The target was an ABM domain-containing protein from bacteria.

Target sequence: MFVDLSFFELEEGMQPEFEQAFRVLIAAAREAEGCVSSELVRLDEAQRYVWVERWVSREAHNAFNERLFGELLPRLPDFERYARRLVERDGEGYVVI

Starting nanobody, numbered sequentially along the chain: QVQLVESGGALVQPGGSLRLSCAASGFTSGILLERWYRQAPGKEREWVAGIYAKNNATSYEDSVKGRFTISRDDARNTVYLQMNSLKPEDTAVYYCAKLVRLPSGRYKEYWGQGTQVTVSS

Predicted starting complex, target first:
């Protein structure tokens, strides 16, 4: 099982708008072929979230990511105004235990 | 190795215009999202504008909407920020950034060195 972790930091006060946008993204992920689970976690740190994704394979995740950046995120152009991906904290890999 | 170099920063009067450029060098594939940030003295860096590589969808910070335009020239591997109706509060160092998906599937963010924009009479 392949796991991907994506971290976000928000502009203050934008949690409702961010979570609303993410309902669309997660619905699309959950319907995608090879998705095992997709969840958005609000972290204890202020204005921080992690998107936890589980996929049957890296390839299934990669196929969804092409849709994400090519189709889904461009339909949410205001997303970049209030949400910054913390790529230095991102991680992905396989379950070992 | 990707290198990003901003240029076009200058001193201009209020109401003036500038065009910033962000030239990429090296082999750049997997570019997903290109952005401009700015940082005024004593302030945190803030997002200004972004453009998605696939469909050129753009987005802007509220205070620059209608005044600034982000665009791409794929043939020159360059991103532009056209800044019109400049105000003293636009004074900052402007940085370009690119979000890239590496062949490994990992994401990496590249930053330029910045270019100074000063709006003053």
């Amino acid at each position: 099982m392949f796991v991907d972790l994506s971290f976000f930091e928000l502009e203050e006060g934008m949690q409702p708008e961010f979570e609303q946008a993410f309902r669309v993204l997660i619905a699309a992920a959950r319907e995608a072929e090879g998705c095992v689970s997709s969840e958005l976690v609000r972290l204890d740190e202020a204005q921080r979230y992690v998107w936890v994704e589980r996929w049957v394979s890296r390839e299934a995740h990669n196929a969804f990511n092409e849709r994400l950046f090519g189709e889904l995120l461009p339909r949410l152009p205001d997303f970049e105004r209030y949400a910054r991906r913390l790529v230095e904290r991102d991680g992905e890999g396989y379950v070992v235990i | 190795q990707v290198q990003l170099v901003e240029s076009g920063g200058a001193l201009v009067q209020p109401g003036g215009s500038l065009r910033l450029s962000c030239a990429a060098s090296g082999f750049t594939s997997g570019i997903l999202l290109e952005r401009w940030y700015r940082q005024a003295p004593g302030k945190e860096r803030e997002w200004v504008a972004g453009i998605y590589a696939k469909n050129n969808a753009t987005s802007y910070e509220d205070s620059v909407k209608g005044r600034f335009t982000i665009s791409r020239d794929d043939a020159r591997n360059t991103v532009y920020l056209q800044m019109n109706s400049l105000k003293p509060e636009d004074t900052a160092v402007y940085y370009c950034a690119k979000l890239v998906r590496l062949p490994s599937g990992r994401y990496k963010e590249y930053w330029g060195q910045g270019t100074q924009v000063t709006v003053s009479s």

Nothing was measured in the laboratory: all structures were computed, and each effect was judged from the predicted interface.

## Variant 1: Y52W

Y52W seemed to hurt predicted binding. In the starting design, Tyr52 of the binder's CDR2 lay against target Leu73, Pro74 and Glu80 and formed a hydrogen bond with Glu80. Tryptophan kept the aromatic character but enlarged the ring and removed the hydroxyl. No reliable binding pose emerged, suggesting that the larger ring was poorly accommodated in these surroundings. The starting design remained the current lead.

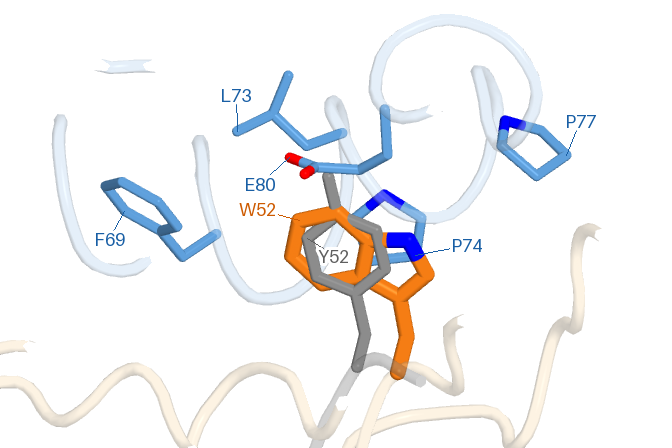
Y52W, with the old side chain in gray, the new one in orange, and target Phe69, Leu73, Pro74, Pro77 and Glu80 in blue. These views use one predicted model apiece and draw its polar contacts as dashes; the text counts only contacts that most of the models share.

## Variant 2: A57S

Predicted binding deteriorated sharply after A57S. The methyl group of Ala57, in CDR2, had rested on target Pro74, whereas the serine variant could not be placed with confidence. The added hydroxyl may have been costly to bury beside a nonpolar proline ring.

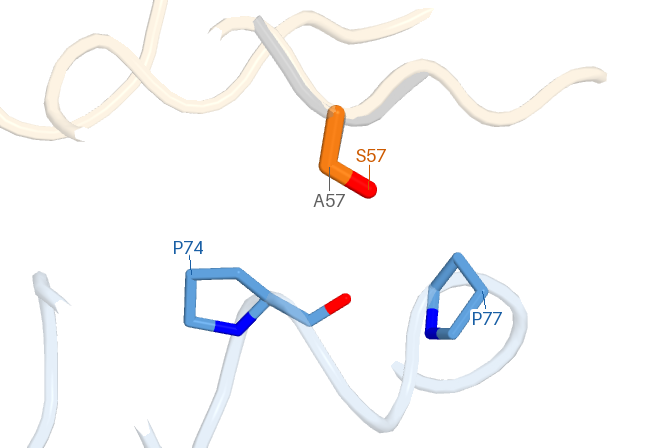
A57S overlaid on the earlier pose, with target Pro74 and Pro77.

## Variant 3: L32V + A57S

Incorporating L32V + A57S was predicted to reduce affinity greatly. The binder's CDR1 Leu32, which contacted target Phe69, was shortened, and serine again replaced the alanine facing target Pro74. The resulting pose was uncertain. Because A57S alone had caused a large loss, the effect of the valine could not be read.

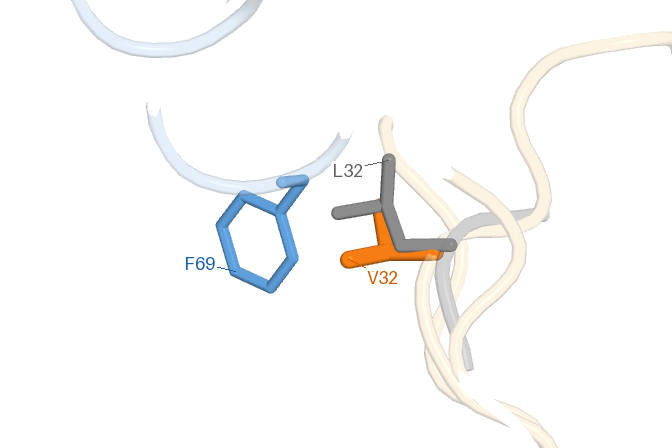
L32V overlaid on the earlier pose, with target Phe69.

## Variant 4: Y52K

Relative to the current lead, Y52K markedly lowered computed affinity. Lysine could in principle pair with target Glu80, but no dependable complex supported this. A flexible, charged chain was probably a poor replacement for the ring that had covered target Leu73 and Pro74.

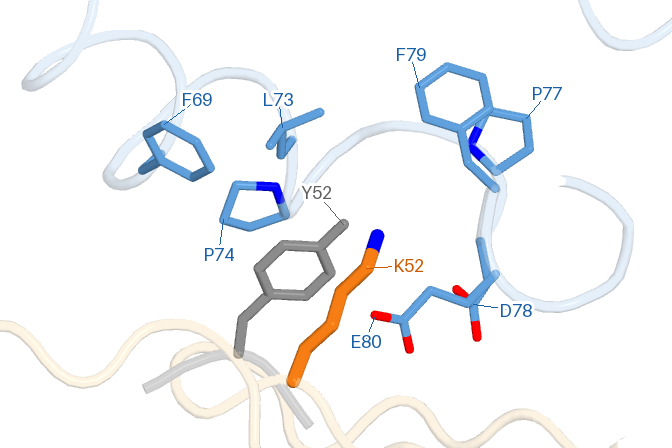
Y52K among target residues including Phe69, Leu73, Pro74, Pro77 and Glu80.

## Variant 5: T58V

T58V seemed not to matter for predicted binding. Thr58 of CDR2 only grazed target Pro77, and the similarly shaped valine made no persistent contact. Exchanging a hydroxyl for a methyl group apparently counted for little at this peripheral position, and the substitution was not kept.

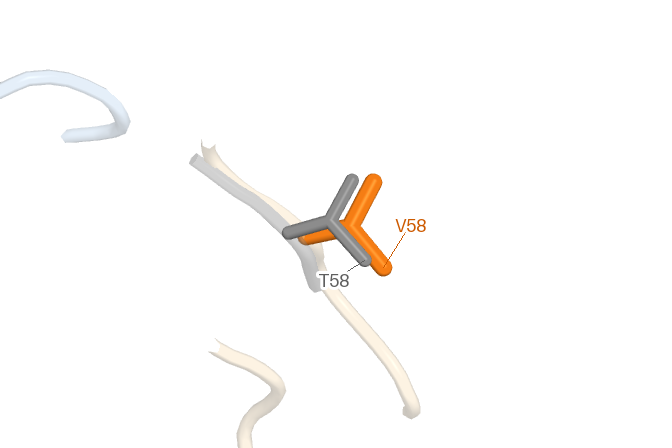
T58V, with no target residue close enough to be drawn.

## Variant 6: N55G + Y107F

Modelled binding remained comparable after N55G + Y107F. In CDR2, glycine gave up the contact between Asn55 and target Pro74. In CDR3, Phe107 lost the tyrosine's hydrogen bond and packing with target Asn65, but stayed against target Phe69 and reached target Arg85. Elsewhere, binder Arg35 gained a salt bridge with target Glu80. Gains and losses may have offset each other, and neither substitution was carried forward.

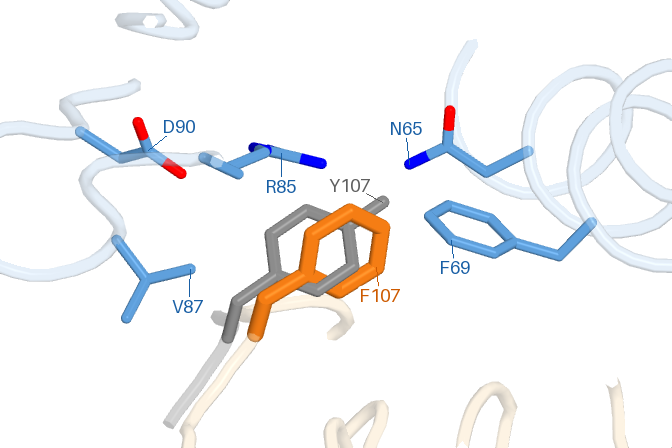
Y107F with target Asn65, Phe69, Arg85, Val87 and Asp90.

## Variant 7: L99G

Introducing L99G brought a large drop in expected affinity. Leu99 of CDR3 had made a hydrophobic contact with target Phe69, and without it the binder had no well-defined placement. Glycine removed the side chain and allowed more backbone freedom, either of which could explain the loss.

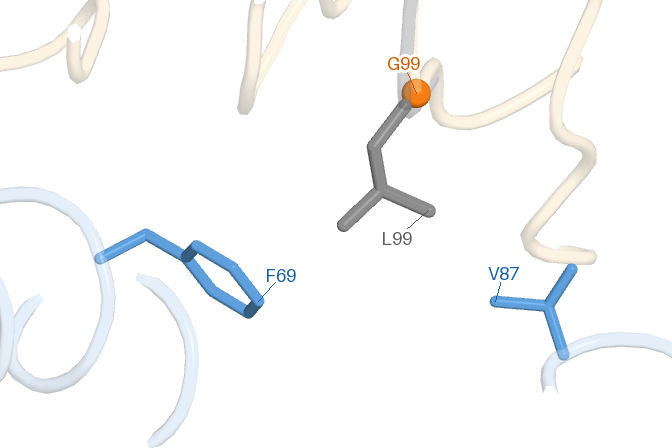
L99G overlaid on the earlier pose, with target Phe69 and Val87.

## Variant 8: Y52I + L99V + R106K

With the current lead as the baseline, Y52I + L99V + R106K strongly lowered predicted affinity. The binder lost the ring facing target Leu73, Pro74 and Glu80, and its side chain facing target Phe69 became shorter. Arg106 of CDR3 had only brushed target Glu92, and lysine preserved its charge. No trustworthy pose was obtained. Poorer hydrophobic packing was a plausible cause, although no single substitution could be blamed.

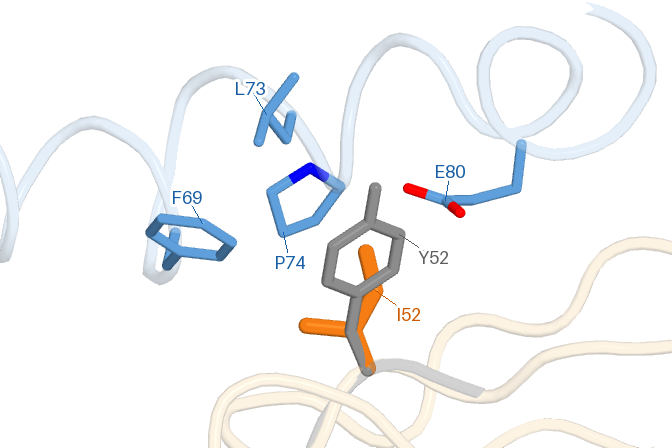
Y52I overlaid on the earlier pose, with target Phe69, Leu73, Pro74 and Glu80.

## Variant 9: L32V + Y52W

L32V + Y52W appeared to help predicted binding, and the variant became the current lead. The pose shifted: Val32 no longer held target Phe69, while Trp52 spread across target Phe69, Leu73, Pro74 and Pro77. The tyrosine's hydrogen bond to target Glu80 was gone, but binder Arg35 formed a salt bridge there. Binder Asn55 gained a hydrogen bond to the backbone of target Pro74, and binder Ala57 moved from that proline to target Pro77. Binder Lys54 eased away from target Gly70, and binder Arg101 lost its hydrogen bond to target Asn62.

Since Y52W alone had been unfavorable, its value depended on the residue at binder position 32. The shorter valine may have made room for the indole ring beside target Phe69.

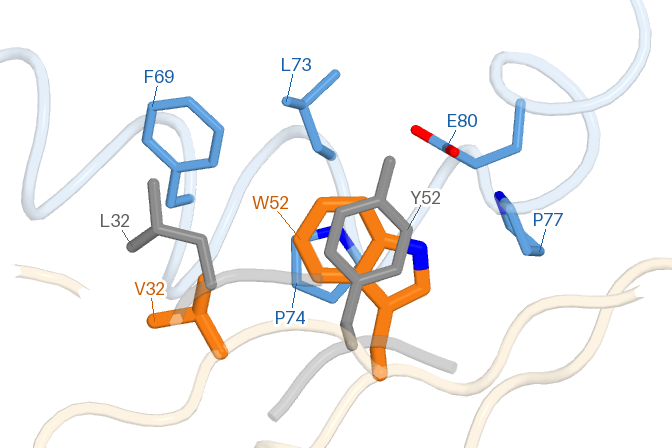
L32V + Y52W with target Phe69, Leu73, Pro74, Pro77 and Glu80.

## Variant 10: K54A + N55D

Computed binding deteriorated severely after K54A + N55D. In the new lead, binder Lys54 only skimmed target Gly70 and Pro74, whereas binder Asn55 hydrogen-bonded to the backbone of that proline. Aspartate cannot normally donate such a bond and would bring negative charge toward a carbonyl oxygen. This may explain why no credible pose was found, although the two substitutions were not separated here.

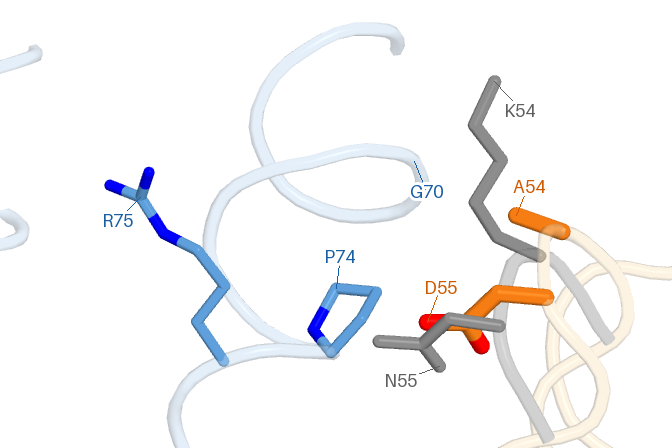
K54A + N55D with target Gly70, Pro74 and Arg75.

## Variant 11: Y107W

Incorporating Y107W was predicted to cut affinity substantially. Binder Tyr107 had lain against target Phe69 and hydrogen-bonded to the backbone of target Asn65; with tryptophan, the arrangement became uncertain. Phenylalanine had been tolerated in variant 6, albeit in another background, so the bulk or shape of the indole was a likelier cause than the missing hydroxyl alone.

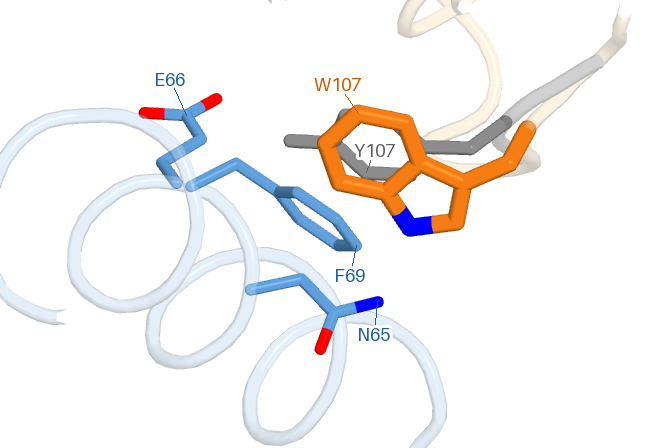
Y107W overlaid on the earlier pose, with target Asn65, Glu66 and Phe69.

## Variant 12: A57I + R106Y

Against the current lead, A57I + R106Y greatly lowered modelled affinity. Binder Ala57 had sat against target Pro77, and binder Arg106 had formed a salt bridge with target Glu92, though close to the like-charged target Arg58. The variant lacked a reliable pose. Isoleucine may have crowded the proline, and tyrosine could not retain the ion pair, but their separate costs were unresolved.

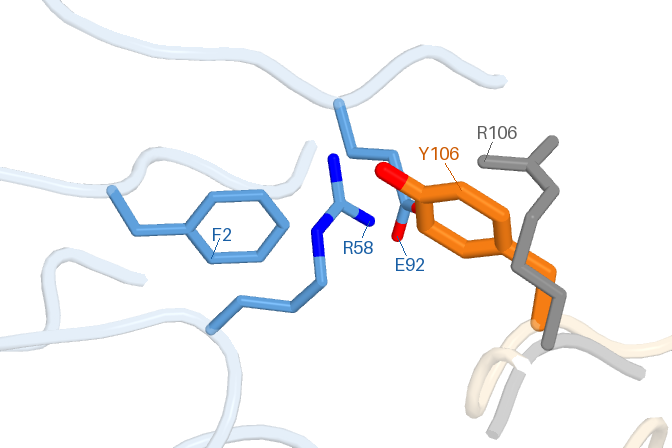
R106Y overlaid on the earlier pose, with target Phe2, Arg58 and Glu92.

## Variant 13: L33K + R106S

L33K + R106S seemed to weaken predicted binding. Leu33 of CDR1 had made only marginal contact with target Glu80, whereas Lys33 lay along it and formed a salt bridge. Binder Val32 and Arg35 also gained packing with target Phe69 and Glu80, respectively. Ser106, however, lost the salt bridge to target Glu92 and made no lasting contact. The added contacts did not yield a net benefit, perhaps because target Glu80 already had a charged partner in binder Arg35.

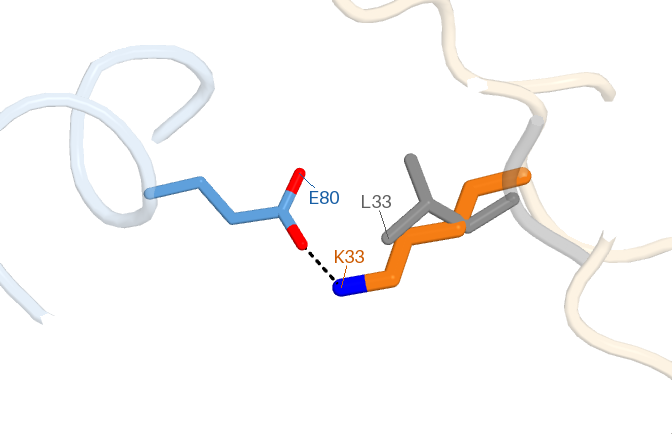
L33K with target Glu80.

## Variant 14: N55I + R101S + R106Y

Predicted binding fell steeply after N55I + R101S + R106Y. Each replaced binder residue had made a polar interaction: Asn55 with the backbone of target Pro74, and Arg101 and Arg106 through salt bridges with target Glu66 and Glu92, respectively. The new side chains could not reproduce these, and the complex was poorly defined. The losses may have been cumulative.

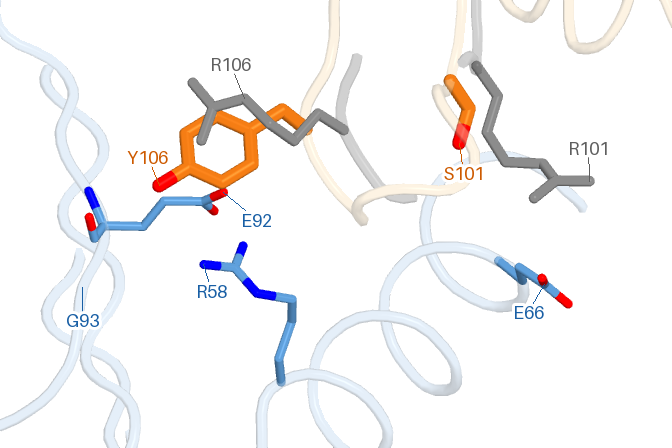
R101S + R106Y overlaid on the earlier pose, with target Arg58, Glu66, Glu92 and Gly93.

## Variant 15: L33Y + R35K + T58W

Introducing L33Y + R35K + T58W sharply reduced expected affinity. Binder Leu33 and Thr58 had been at the fringes of target Glu80 and Pro77, respectively, while binder Arg35 supplied the salt bridge to that glutamate. No convincing pose remained. The large aromatic rings may have crowded the interface, or lysine may have lacked the reach and geometry of arginine.

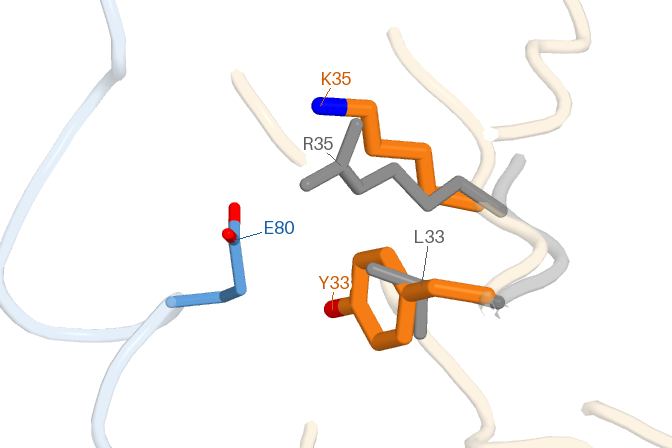
L33Y + R35K with target Glu80.

## Variant 16: N55D + R106Y + Y107H

Compared with the current lead, N55D + R106Y + Y107H gave far lower computed affinity. The substitutions replaced the binder's hydrogen-bond donors to the backbones of target Pro74 and Asn65, along with its charged partner for target Glu92. Histidine also offered target Phe69 a smaller, more polar ring. The variant could not be positioned reliably. N55D and R106Y had both appeared in other unfavorable combinations, but neither had been tested alone.

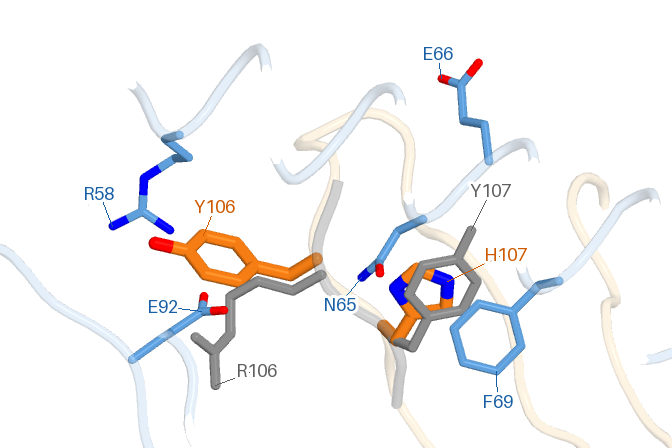
R106Y + Y107H overlaid on the earlier pose, with target Arg58, Asn65, Glu66, Phe69 and Glu92.

## Variant 17: W52L

W52L appeared to hurt predicted binding severely. Binder Trp52 had spanned target Phe69, Leu73, Pro74 and Pro77, and the leucine variant had no secure pose. Hydrophobicity alone thus seemed insufficient, and this patch probably favored a broad, flat ring, as proline-containing surfaces often do.

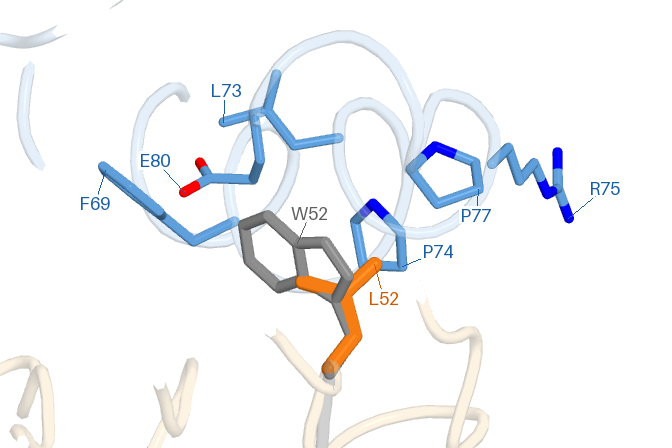
W52L overlaid on the earlier pose, with target residues including Phe69, Leu73, Pro74 and Pro77.

## Variant 18: S104D

Modelled binding improved after S104D, which joined L32V + Y52W in the current lead. Ser104 of CDR3 had scarcely reached target Asn62, whereas Asp104 hydrogen-bonded to it through the binder's backbone. Because that bond did not involve the carboxylate, aspartate may have acted indirectly by favoring a suitable loop conformation.

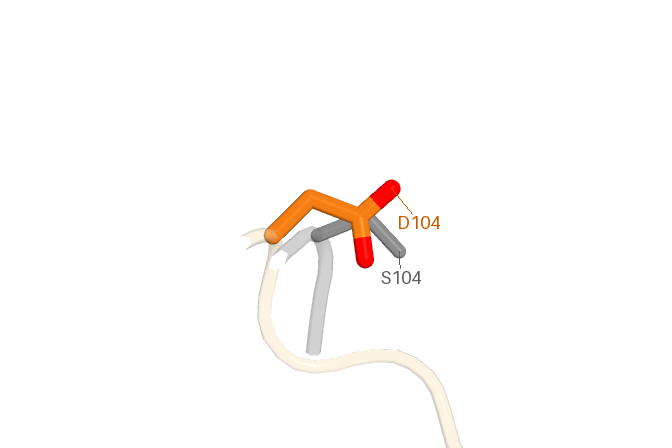
S104D, with no target residue near enough to be shown.

## Variant 19: E34M + A53I + K54A

Incorporating E34M + A53I + K54A was predicted to boost affinity greatly, and all three substitutions were kept. In CDR2, Ala54 settled against target Pro74, where lysine had made only glancing contact with target Gly70 and Pro74. Binder positions 34 in CDR1 and 53 in CDR2 had no stable target contact before or after, so the contacts did not fully explain the size of the gain. The more hydrophobic residues may have supported the loops from within, but no substitution could be credited alone. The presence of K54A here also pointed to N55D as the likelier liability in variant 10.

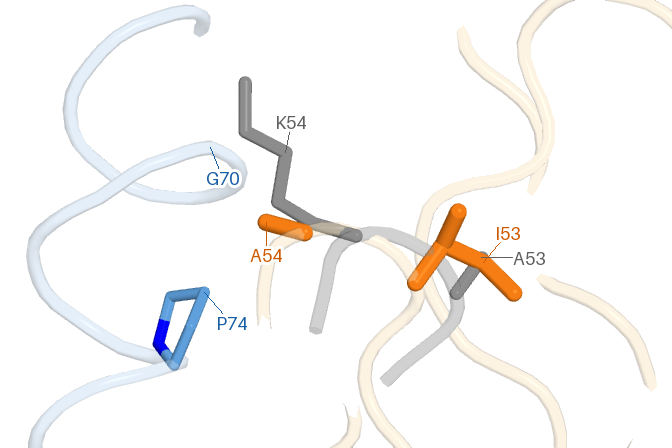
A53I + K54A with target Gly70 and Pro74.

## Final design and target preferences

Variant 19 was the best design overall, with far better predicted binding than the start. It carried L32V + E34M + Y52W + A53I + K54A + S104D.

Final sequence: QVQLVESGGALVQPGGSLRLSCAASGFTSGIVLMRWYRQAPGKEREWVAGIWIANNATSYEDSVKGRFTISRDDARNTVYLQMNSLKPEDTAVYYCAKLVRLPDGRYKEYWGQGTQVTVSS

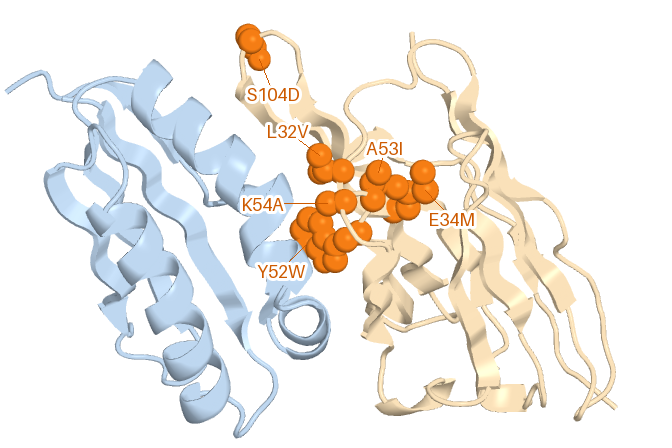
The final complex, with the target in pale blue, the binder in pale orange and the side chains that differ from the start as orange spheres.

The predictions favored a binder that covered the nonpolar helical surface formed by target Phe69, Leu73, Pro74 and Pro77. Tryptophan at binder position 52 did this best when accompanied by valine at position 32. Binder Leu99 and Tyr107 completed the packing around target Phe69, while small alanines at binder positions 54 and 57 fitted against the prolines.

Around this core, the favored design used binder Asn55, Ser59 and Tyr107 to hydrogen-bond to the target backbone at Pro74, Pro77 and Asn65, respectively, and the backbone of binder Asp104 to engage target Asn62. Binder Arg35 and framework Asp62 formed salt bridges with target Glu80 and Arg81, respectively, with framework Trp47 lying against both target residues. Binder Arg101 rested against target Glu66.

The predictions argued against lysine or leucine at binder position 52, serine at 57, glycine at 99 and tryptophan at 107. Less directly, because the evidence came from combinations, they also disfavored aspartate or isoleucine at binder position 55, added bulk at 57, and replacement of the binder's arginines at 35, 101 and 106.